The target is hydroxymyristoyl-ACP dehydratase from Bacteroidota.

Target sequence: MGIFEKALISGDELLEYIPQRCPFVMVDSYYGKRELSSFTGLTVRDGNVLTDGNLFSESGLIEHMAQSAAVSAGVDFIARGSSVPKGFIGAVSKMKIRMLPEVGKKLNTTITEIQKFQGISLVSAKVECEDQIVAECELKIFLQENE

Starting minibinder sequence: RNFEIKELRVGKNVPQEVLDELLEFADEMAEVFKGSDAEPLLFTMPADEKEGVNFHMLVFPEDGKVKVKLIVAN

Folding the sequences together gives this model.
Amino acid sequence: MGIFEKALISGDELLEYIPQRCPFVMVDSYYGKRELSSFTGLTVRDGNVLTDGNLFSESGLIEHMAQSAAVSAGVDFIARGSSVPKGFIGAVSKMKIRMLPEVGKKLNTTITEIQKFQGISLVSAKVECEDQIVAECELKIFLQENE
Amino acid sequence: RNFEIKELRVGKNVPQEVLDELLEFADEMAEVFKGSDAEPLLFTMPADEKEGVNFHMLVFPEDGKVKVKLIVAN
């Protein structure tokens, strides 16, 4: 069974792990973690606030990658009995956007932890659509606990 | 302003006061940026929990200027 076939967390359940709310939810599925990699998804819906006509925008892809990293972190925080971060501040590097996905397409995203040091996480993000890479970047994420 | 708007999308029901505060925040971040080859900074978080407003702000250098993409909605 492929890793992007059966979500472990989806829909309204996913809101427990991230601070964003409608209409700014840009991740809808979490497929779990294997070693240092977490797997998320998003189906681009008509009327999504980060679409331009029939295409998911560059800002949409960046937000999706950031929220995917947020889901991965949120799962870890909940597992430790901590509250999820109230938001994300991060540096975006090595950004490559190869194409903009159409409305109706399903995005399969891999977030890989590269390094963690004193509350800063360096991760890579890779977004695929129909087995083609559409976007990638590295994120340096500063995780602020709300306590 | 210390920045140029590259993209601005504001939801119909976003209070003007919230938008004004976000633009002031962008101005502060642009001042810090120095106009070098610093990495783009992304802020994705609630702007006003009571009004349900969230924002996506990317601050980045381009063509010797600081540019901002701001999307804010509820």
């Amino acid at each position: 069974m492929g890793i992007f076939e059966k979500a472990l967390i989806s829909g309204d359940e996913l809101l427990e792990y991230i601070p964003q709310r409608c209409p700014f939810v840009m991740v809808d599925s979490y497929y779990g973690k294997r070693e240092l990699s977490s797997f998320t998804g998003l189906t681009v819906r008509d009327g999504n606030v980060l679409t331009d006509g029939n295409l998911f925008s560059e800002s949409g892809l960046i937000e999706h990658m950031a929220q995917s990293a947020a889901v991965s972190a949120g799962v870890d925080f909940i597992a430790r009995g901590s509250s999820v971060p109230k938001g994300f501040i991060g540096a975006v590097s090595k950004m490559k956007i190869r194409m903009l996905p159409e409305v109706g397409k399903k995005l399969n995203t891999t977030i890989t932890e590269i390094q963690k040091f004193q509350g800063i996480s360096l991760v890579s993000a890779k977004v695929e659509c129909e087995d083609q890479i559409v976007a990638e970047c590295e994120l340096k994420i500063f995780l602020q606990e709300n306590e | 302003r210390n920045f140029e708007i590259k993209e601005l999308r504001v939801g119909k029901n976003v209070p003007q006061e919230v938008l004004d505060e976000l633009l002031e925040f962008a101005d502060e971040m642009a001042e810090v940026f120095k106009g070098s080859d610093a990495e783009p900074l992304l802020f994705t978080m609630p702007a006003d929990e009571k009004e349900g407003v969230n924002f996506h702000m990317l601050v980045f250098p381009e063509d010797g200027k600081v540019k901002v993409k701001l999307i804010v909605a509820n």

All structures and binding outcomes described here were predicted computationally, not measured.

## Trial 1: positions 39, 42 and 69

The replacements p.Glu39Tyr/p.Leu42Phe/p.Lys69Leu were predicted to impair binding relative to the starting design. Originally, binder Glu39 and Lys69 formed salt bridges with target Lys140 and Glu58, respectively, and binder Leu42 lay against target Ile62. The variant could not be placed reliably, so removing both bridges was only a plausible cause.

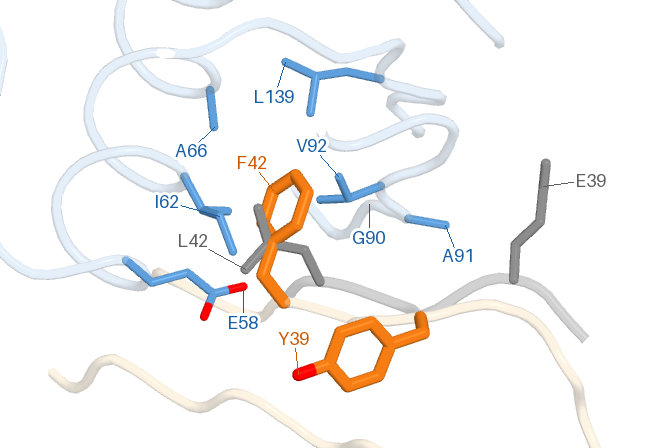
Replacements p.Leu42Phe/p.Glu39Tyr, with old side chains gray, new ones orange, and target residues including Ile62 and Val92 blue. Only one of the repeated predictions is pictured each time, with dashes for its possible hydrogen bonds; the text counts only contacts that most of the models share.

## Trial 2: positions 40 and 44

With p.Pro40Leu/p.Thr44Tyr, predicted affinity rose, making this the running best. In the binder's second strand, Leu40 kept proline's contacts with target Val92 and also reached target Ile62. Tyr44 gave up threonine's hydrogen bonds to target Gln20 and Glu63 for one to the target's Arg21 backbone. Leucine may have covered the hydrophobic patch better, but the pose shifted and neither replacement was tested alone.

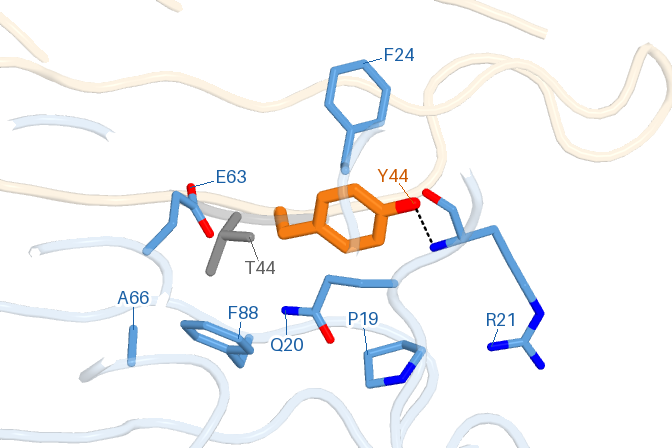
Replacement p.Thr44Tyr with target Pro19, Gln20, Arg21 and Glu63.

## Trial 3: positions 39 and 71

The variant p.Glu39Tyr/p.Ile71Ser scored below the running best. Binder Glu39 had hydrogen-bonded to the backbone of target Lys94 and Met95; tyrosine instead leaned on target Val92 and Met95. The binder shifted, and its Leu40 lost target Ile62 and Val92. Ser71, in the fourth strand, still touched target Phe24, though presumably with less hydrophobic surface than isoleucine.

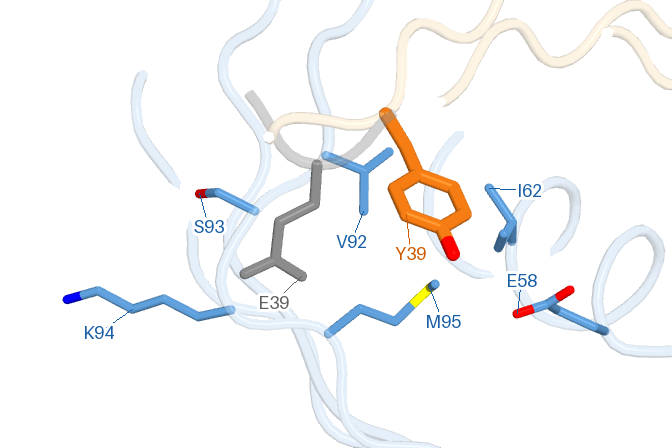
Replacement p.Glu39Tyr with target Val92, Lys94 and Met95.

## Trial 4: positions 39 and 46

Predicted affinity was essentially unchanged by p.Glu39Tyr/p.Pro46Val, and the pair was not kept. Val46 lacked proline's contact with target Lys86. Tyr39 again lost glutamate's bonds to the target's Lys94 and Met95 backbone, but now reached target Ile62 as well, while the displaced binder Leu40 found target Ile89. This repacking may have offset the losses.

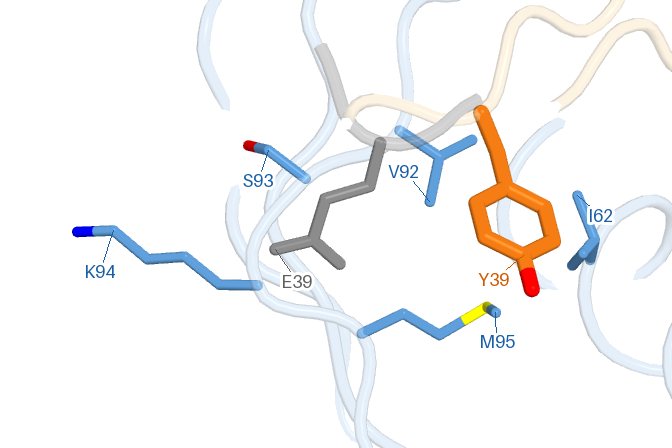
Replacement p.Glu39Tyr with target Ile62, Val92 and Met95.

## Trial 5: positions 38 and 42

The predicted effect of p.Ala38Lys/p.Leu42Ser was strongly negative. Binder Ala38, in a loop, had only grazed target Ala91 and Val92, whereas binder Leu42 had nestled against target Ala66 and Phe88. No dependable pose emerged, but a small, polar serine would probably have left that nonpolar surface poorly covered.

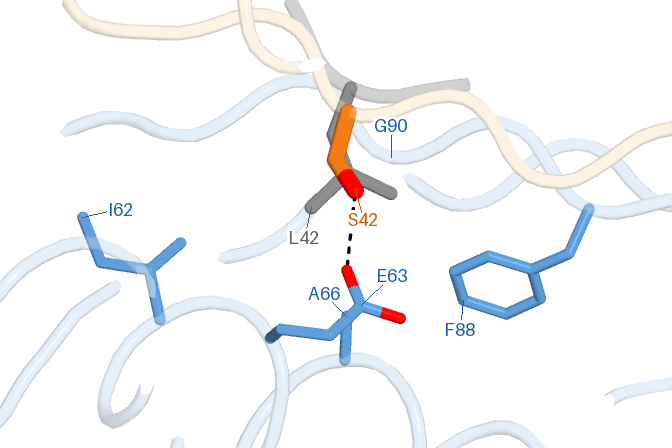
Replacement p.Leu42Ser with target Ala66, Phe88 and Gly90.

## Trial 6: positions 42, 56 and 58

The combination p.Leu42Tyr/p.His56Lys/p.Leu58Ser scored about level with the running best and was set aside. Tyr42 preserved leucine's contacts and added hydrogen bonds to target Gln20 and Glu63. In the third strand, Lys56 replaced histidine's hydrogen bond to target Glu63 with a salt bridge, while Ser58 lost leucine's marginal contacts. Position 42 could apparently accommodate an aromatic ring, although the added polar contacts brought no net gain.

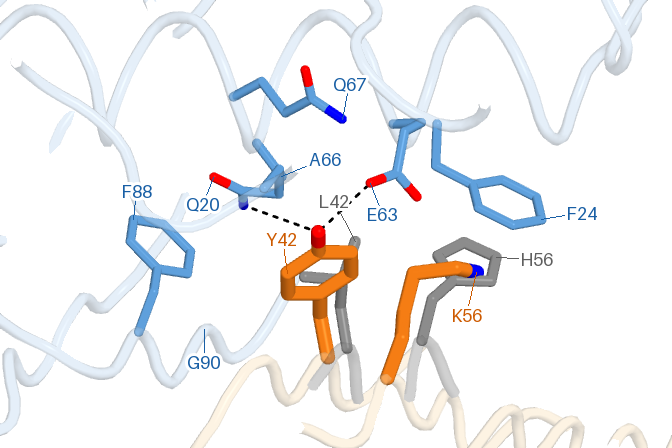
Replacements p.Leu42Tyr/p.His56Lys with target Gln20, Phe24 and Glu63.

## Trial 7: positions 42 and 44

Predicted affinity fell with p.Leu42Glu/p.Tyr44Trp. Glu42 kept the backbone bond to target Gly90 but lost leucine's packing and put a carboxylate near target Glu63, where repulsion was likely. Trp44 gained contact with target Phe24 and Phe88 but lacked tyrosine's bond to the target's Arg21 backbone, so it may have shared the blame.

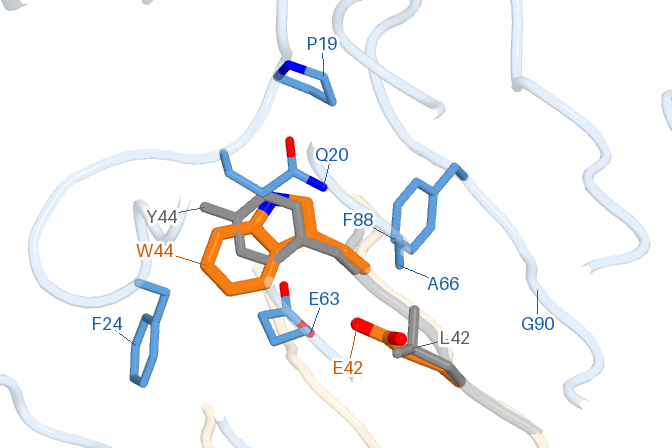
Replacements p.Tyr44Trp/p.Leu42Glu with target Phe24, Glu63 and Phe88.

## Trial 8: positions 42, 46 and 73

For p.Leu42Glu/p.Pro46Arg/p.Ala73Leu, predicted affinity was far lower than for the running best. Glu42 again sat near target Glu63, and Arg46, despite new hydrogen bonds, brought its positive charge close to target Arg21. Leu73 reached target Pro23 and Phe24, which alanine had not held, but the like-charge pairings probably outweighed that gain.

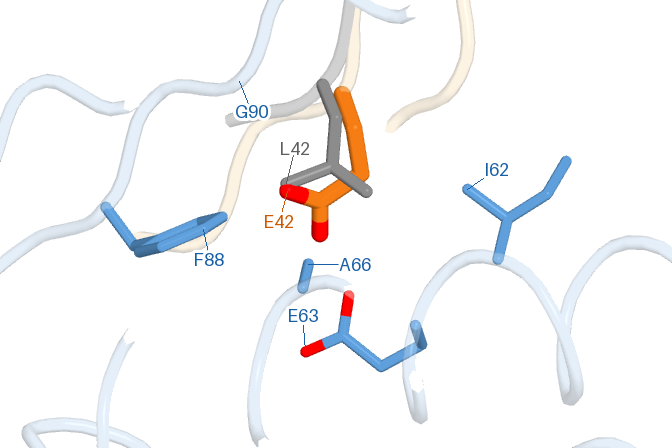
Replacement p.Leu42Glu with target Glu63, Phe88 and Gly90.

## Trial 9: positions 2, 44 and 51

The replacements p.Asn2Lys/p.Tyr44Thr/p.Glu51Arg were predicted to improve binding greatly and were carried forward. The restored Thr44 hydrogen-bonded to target Glu63 again and fitted against target Gln20 and Phe24. Elsewhere, binder Asp37 gained a salt bridge to target Lys140, and binder Asn54 a bond to the target's Cys22 backbone.

Loop positions 2 and 51 made no persistent target contact before or after. Threonine, which suits strands and carries its hydroxyl close to the backbone, therefore offered the most visible explanation, though indirect effects of the new charges could not be excluded. In hindsight, Leu40 seemed the likelier source of the gain in trial 2.

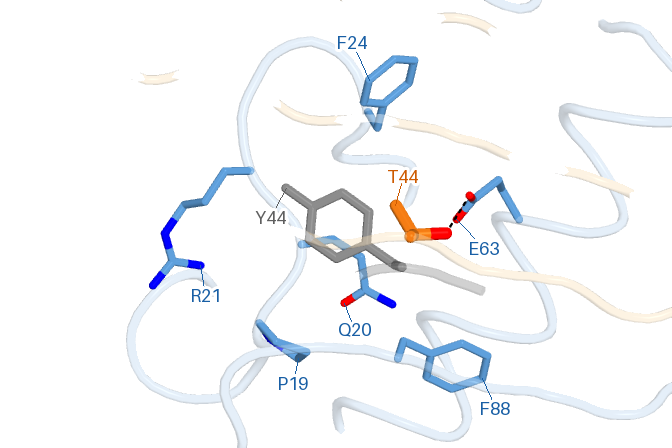
Replacement p.Tyr44Thr with target Gln20, Phe24 and Glu63.

## Trial 10: positions 38 and 39

The pair p.Ala38Pro/p.Glu39Tyr scored far below the new running best. Pro38 lost alanine's contact with target Ala91. Tyr39 hydrogen-bonded to target Lys140, abandoning the backbone of target Val92, Lys94 and Met95, and binder Asp37 lost its salt bridge. Together, these changes probably loosened the start of the second strand.

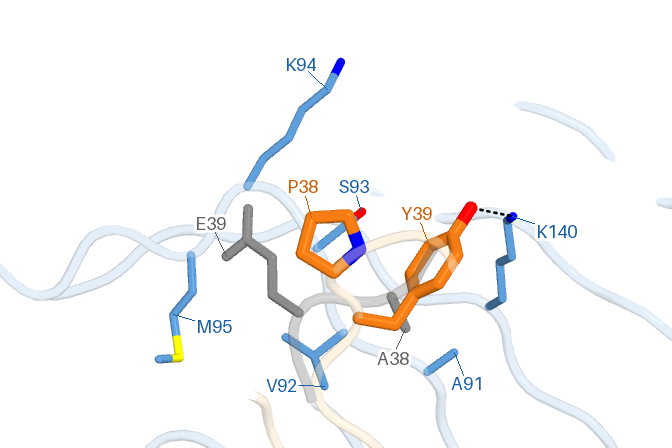
Replacements p.Glu39Tyr/p.Ala38Pro with target Ala91, Ser93 and Lys140.

## Trial 11: positions 39 and 71

With p.Glu39His/p.Ile71Trp, predicted affinity fell steeply. His39 stayed paired with target Val92 and touched target Met95, but did not reproduce glutamate's other hydrogen bonds. Trp71 lay on target Phe24, as isoleucine had. Binder Arg9 also lost its bond to the target's Val49 backbone, and binder Asp37 its salt bridge, suggesting a disturbance beyond the replaced residues.

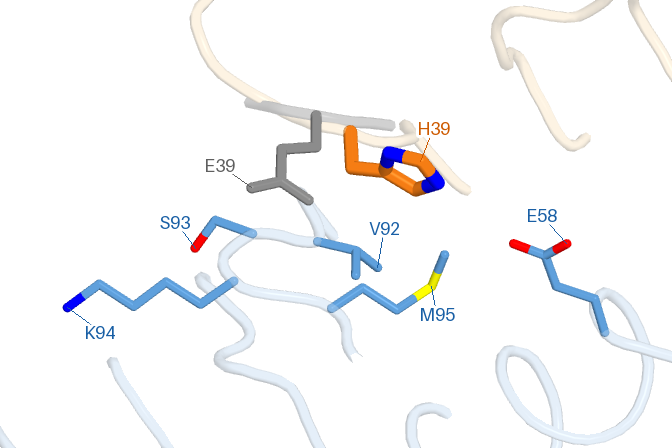
Replacement p.Glu39His with target Val92, Lys94 and Met95.

## Trial 12: positions 46, 54 and 73

The set p.Pro46Asp/p.Asn54Leu/p.Ala73Tyr was predicted to impair binding severely. Asp46, like proline, only brushed target Lys86. Leu54 met target Arg21, losing asparagine's bond to target Cys22 and its contact with target Phe24. Tyr73 engaged that phenylalanine in place of target Pro23, while binder Thr44 lost packing against it and target Glu63. Rearrangement around target Phe24 may thus have been costly.

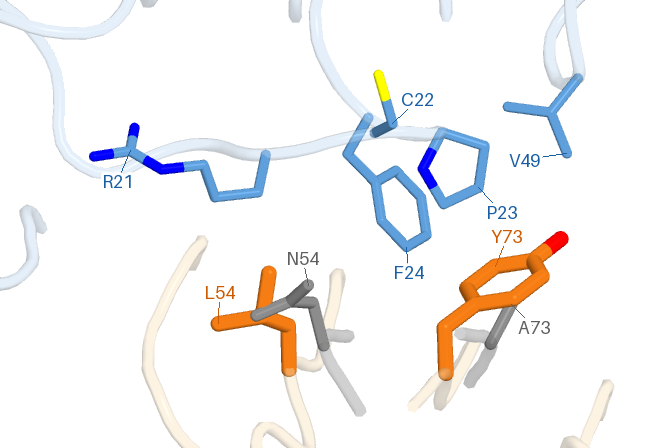
Replacements p.Ala73Tyr/p.Asn54Leu with target Arg21, Cys22, Pro23 and Phe24.

## Trial 13: positions 40 and 73

Predicted affinity was much lower with p.Leu40Glu/p.Ala73Met. Glu40 retained target Val92 but lost leucine's contact with target Ile62 and approached the like-charged target Glu58. Met73 added contact with target Phe24, while binder Leu42 and Met45 lost target Phe88 and Ile89, respectively. An acid on a hydrophobic patch beside another acid seemed the likelier problem.

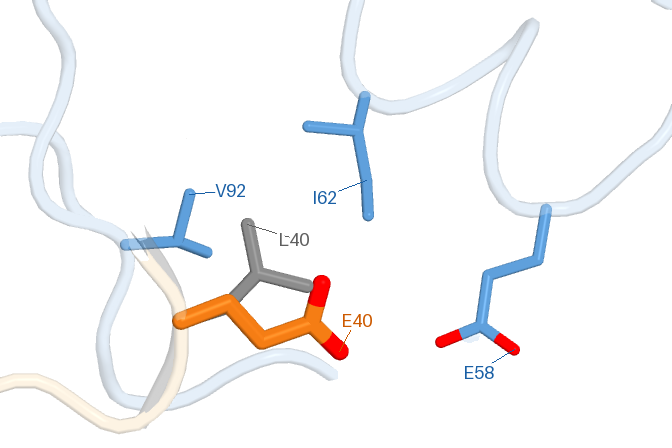
Replacement p.Leu40Glu with target Glu58, Ile62 and Val92.

## Trial 14: positions 41, 49 and 74

The replacements p.Leu41Glu/p.Glu49Leu/p.Asn74Lys had a large negative predicted effect. Glu41 still rested on target Ala91, but now set a charge against its methyl group. Leu49 removed a binder loop's salt bridge to target Lys86, and Lys74 remained as peripheral as asparagine. Either of the first two changes could have accounted for the drop.

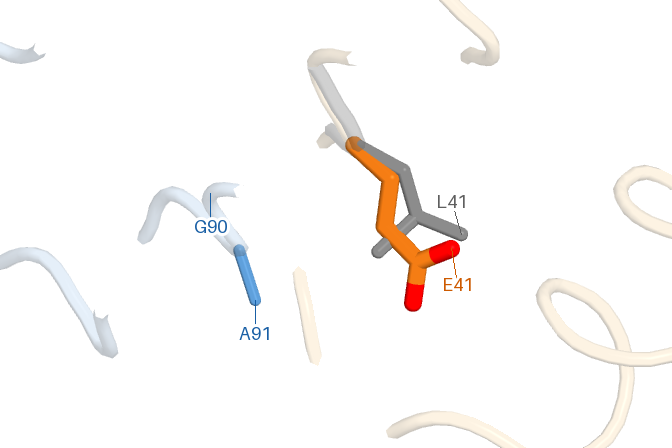
Replacement p.Leu41Glu with target Gly90 and Ala91.

## Trial 15: positions 29 and 58

The variant p.Met29Gln/p.Leu58Glu scored above the running best and succeeded it. Binder Leu58 had lain against target Ser59 and Ile62; glutamate gave up the isoleucine contact but hydrogen-bonded to the serine. A polar partner may have suited that hydroxyl better. Helical position 29 had no lasting target contact in either form, although an indirect contribution remained possible.

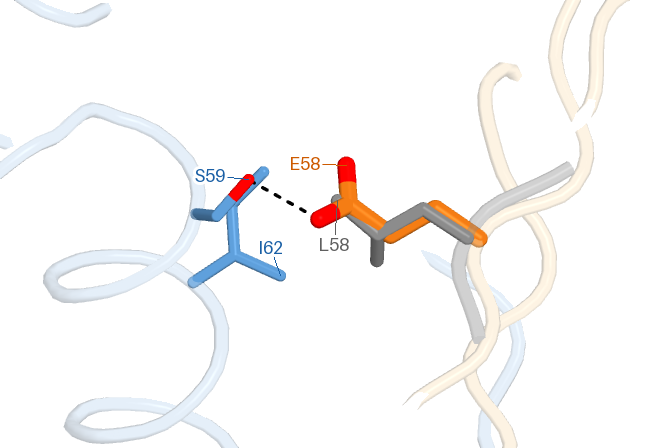
Replacement p.Leu58Glu with target Ser59 and Ile62.

## Trial 16: positions 58 and 71

Predicted affinity fell sharply with p.Glu58Asp/p.Ile71Val. Each side chain was just one carbon smaller. Asp58 lost the bond to target Ser59 and sat near target Glu63, suggesting that an acid here needed glutamate's reach. Val71 still touched target Phe24, but binder Thr44 no longer did, and binder Asn54 lost its bond to target Cys22.

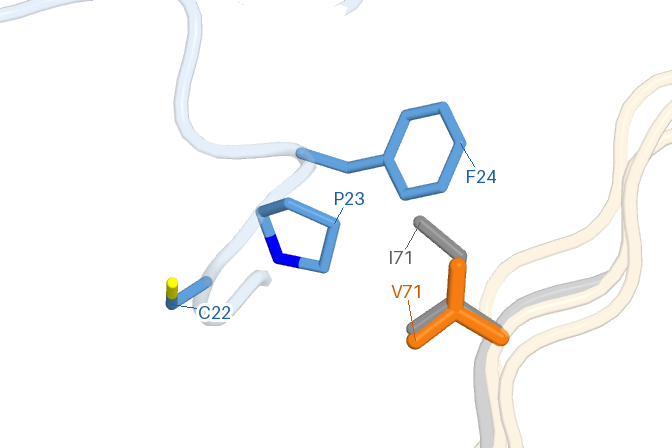
Replacement p.Ile71Val, with the old binder superimposed on the new pose, and target Cys22, Pro23 and Phe24.

## What the predictions favored

The best design came from trial 15. It carried p.Asn2Lys/p.Met29Gln/p.Pro40Leu/p.Glu51Arg/p.Leu58Glu, with a confidently modelled interface and far higher predicted affinity than the start.

Final sequence: RKFEIKELRVGKNVPQEVLDELLEFADEQAEVFKGSDAELLLFTMPADEKRGVNFHMEVFPEDGKVKVKLIVAN

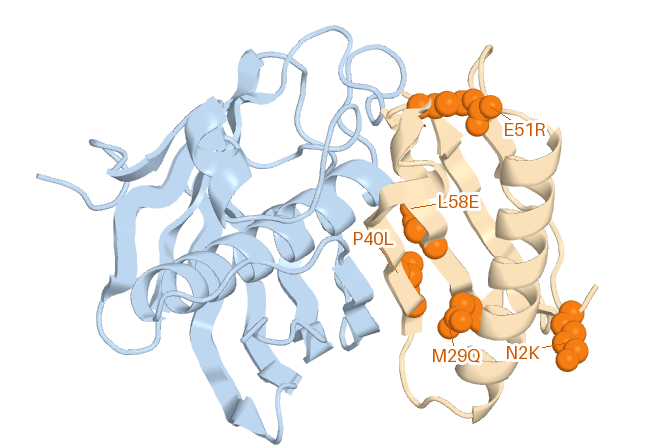
The final complex, with the target pale blue, the binder pale orange, and side chains differing from the start as orange spheres.

The predictions favored a binder strand, positions 39 to 45, paired with the backbone of target Phe88, Gly90 and Val92. Because replacements came in groups, individual preferences remained inferences. Along that strand, they were glutamate at 39 for the target's Lys94 and Met95 backbone, hydrophobic side chains at 40 to 43 and 45, and threonine at 44 for target Glu63. Around it, binder His56 bonded to target Glu63, binder Asn54 to target Cys22, and binder Glu58 to target Ser59, while binder Ile71 covered target Phe24 and binder Glu49 bridged to target Lys86.

The predictions disfavored designs with acids at binder positions 40 to 42, serine at 42, the shorter aspartate at 58, or arginine at 46 beside target Arg21. No design with an aromatic residue at 39, a substitute for isoleucine at 71, or a larger side chain at 73 scored above the running best.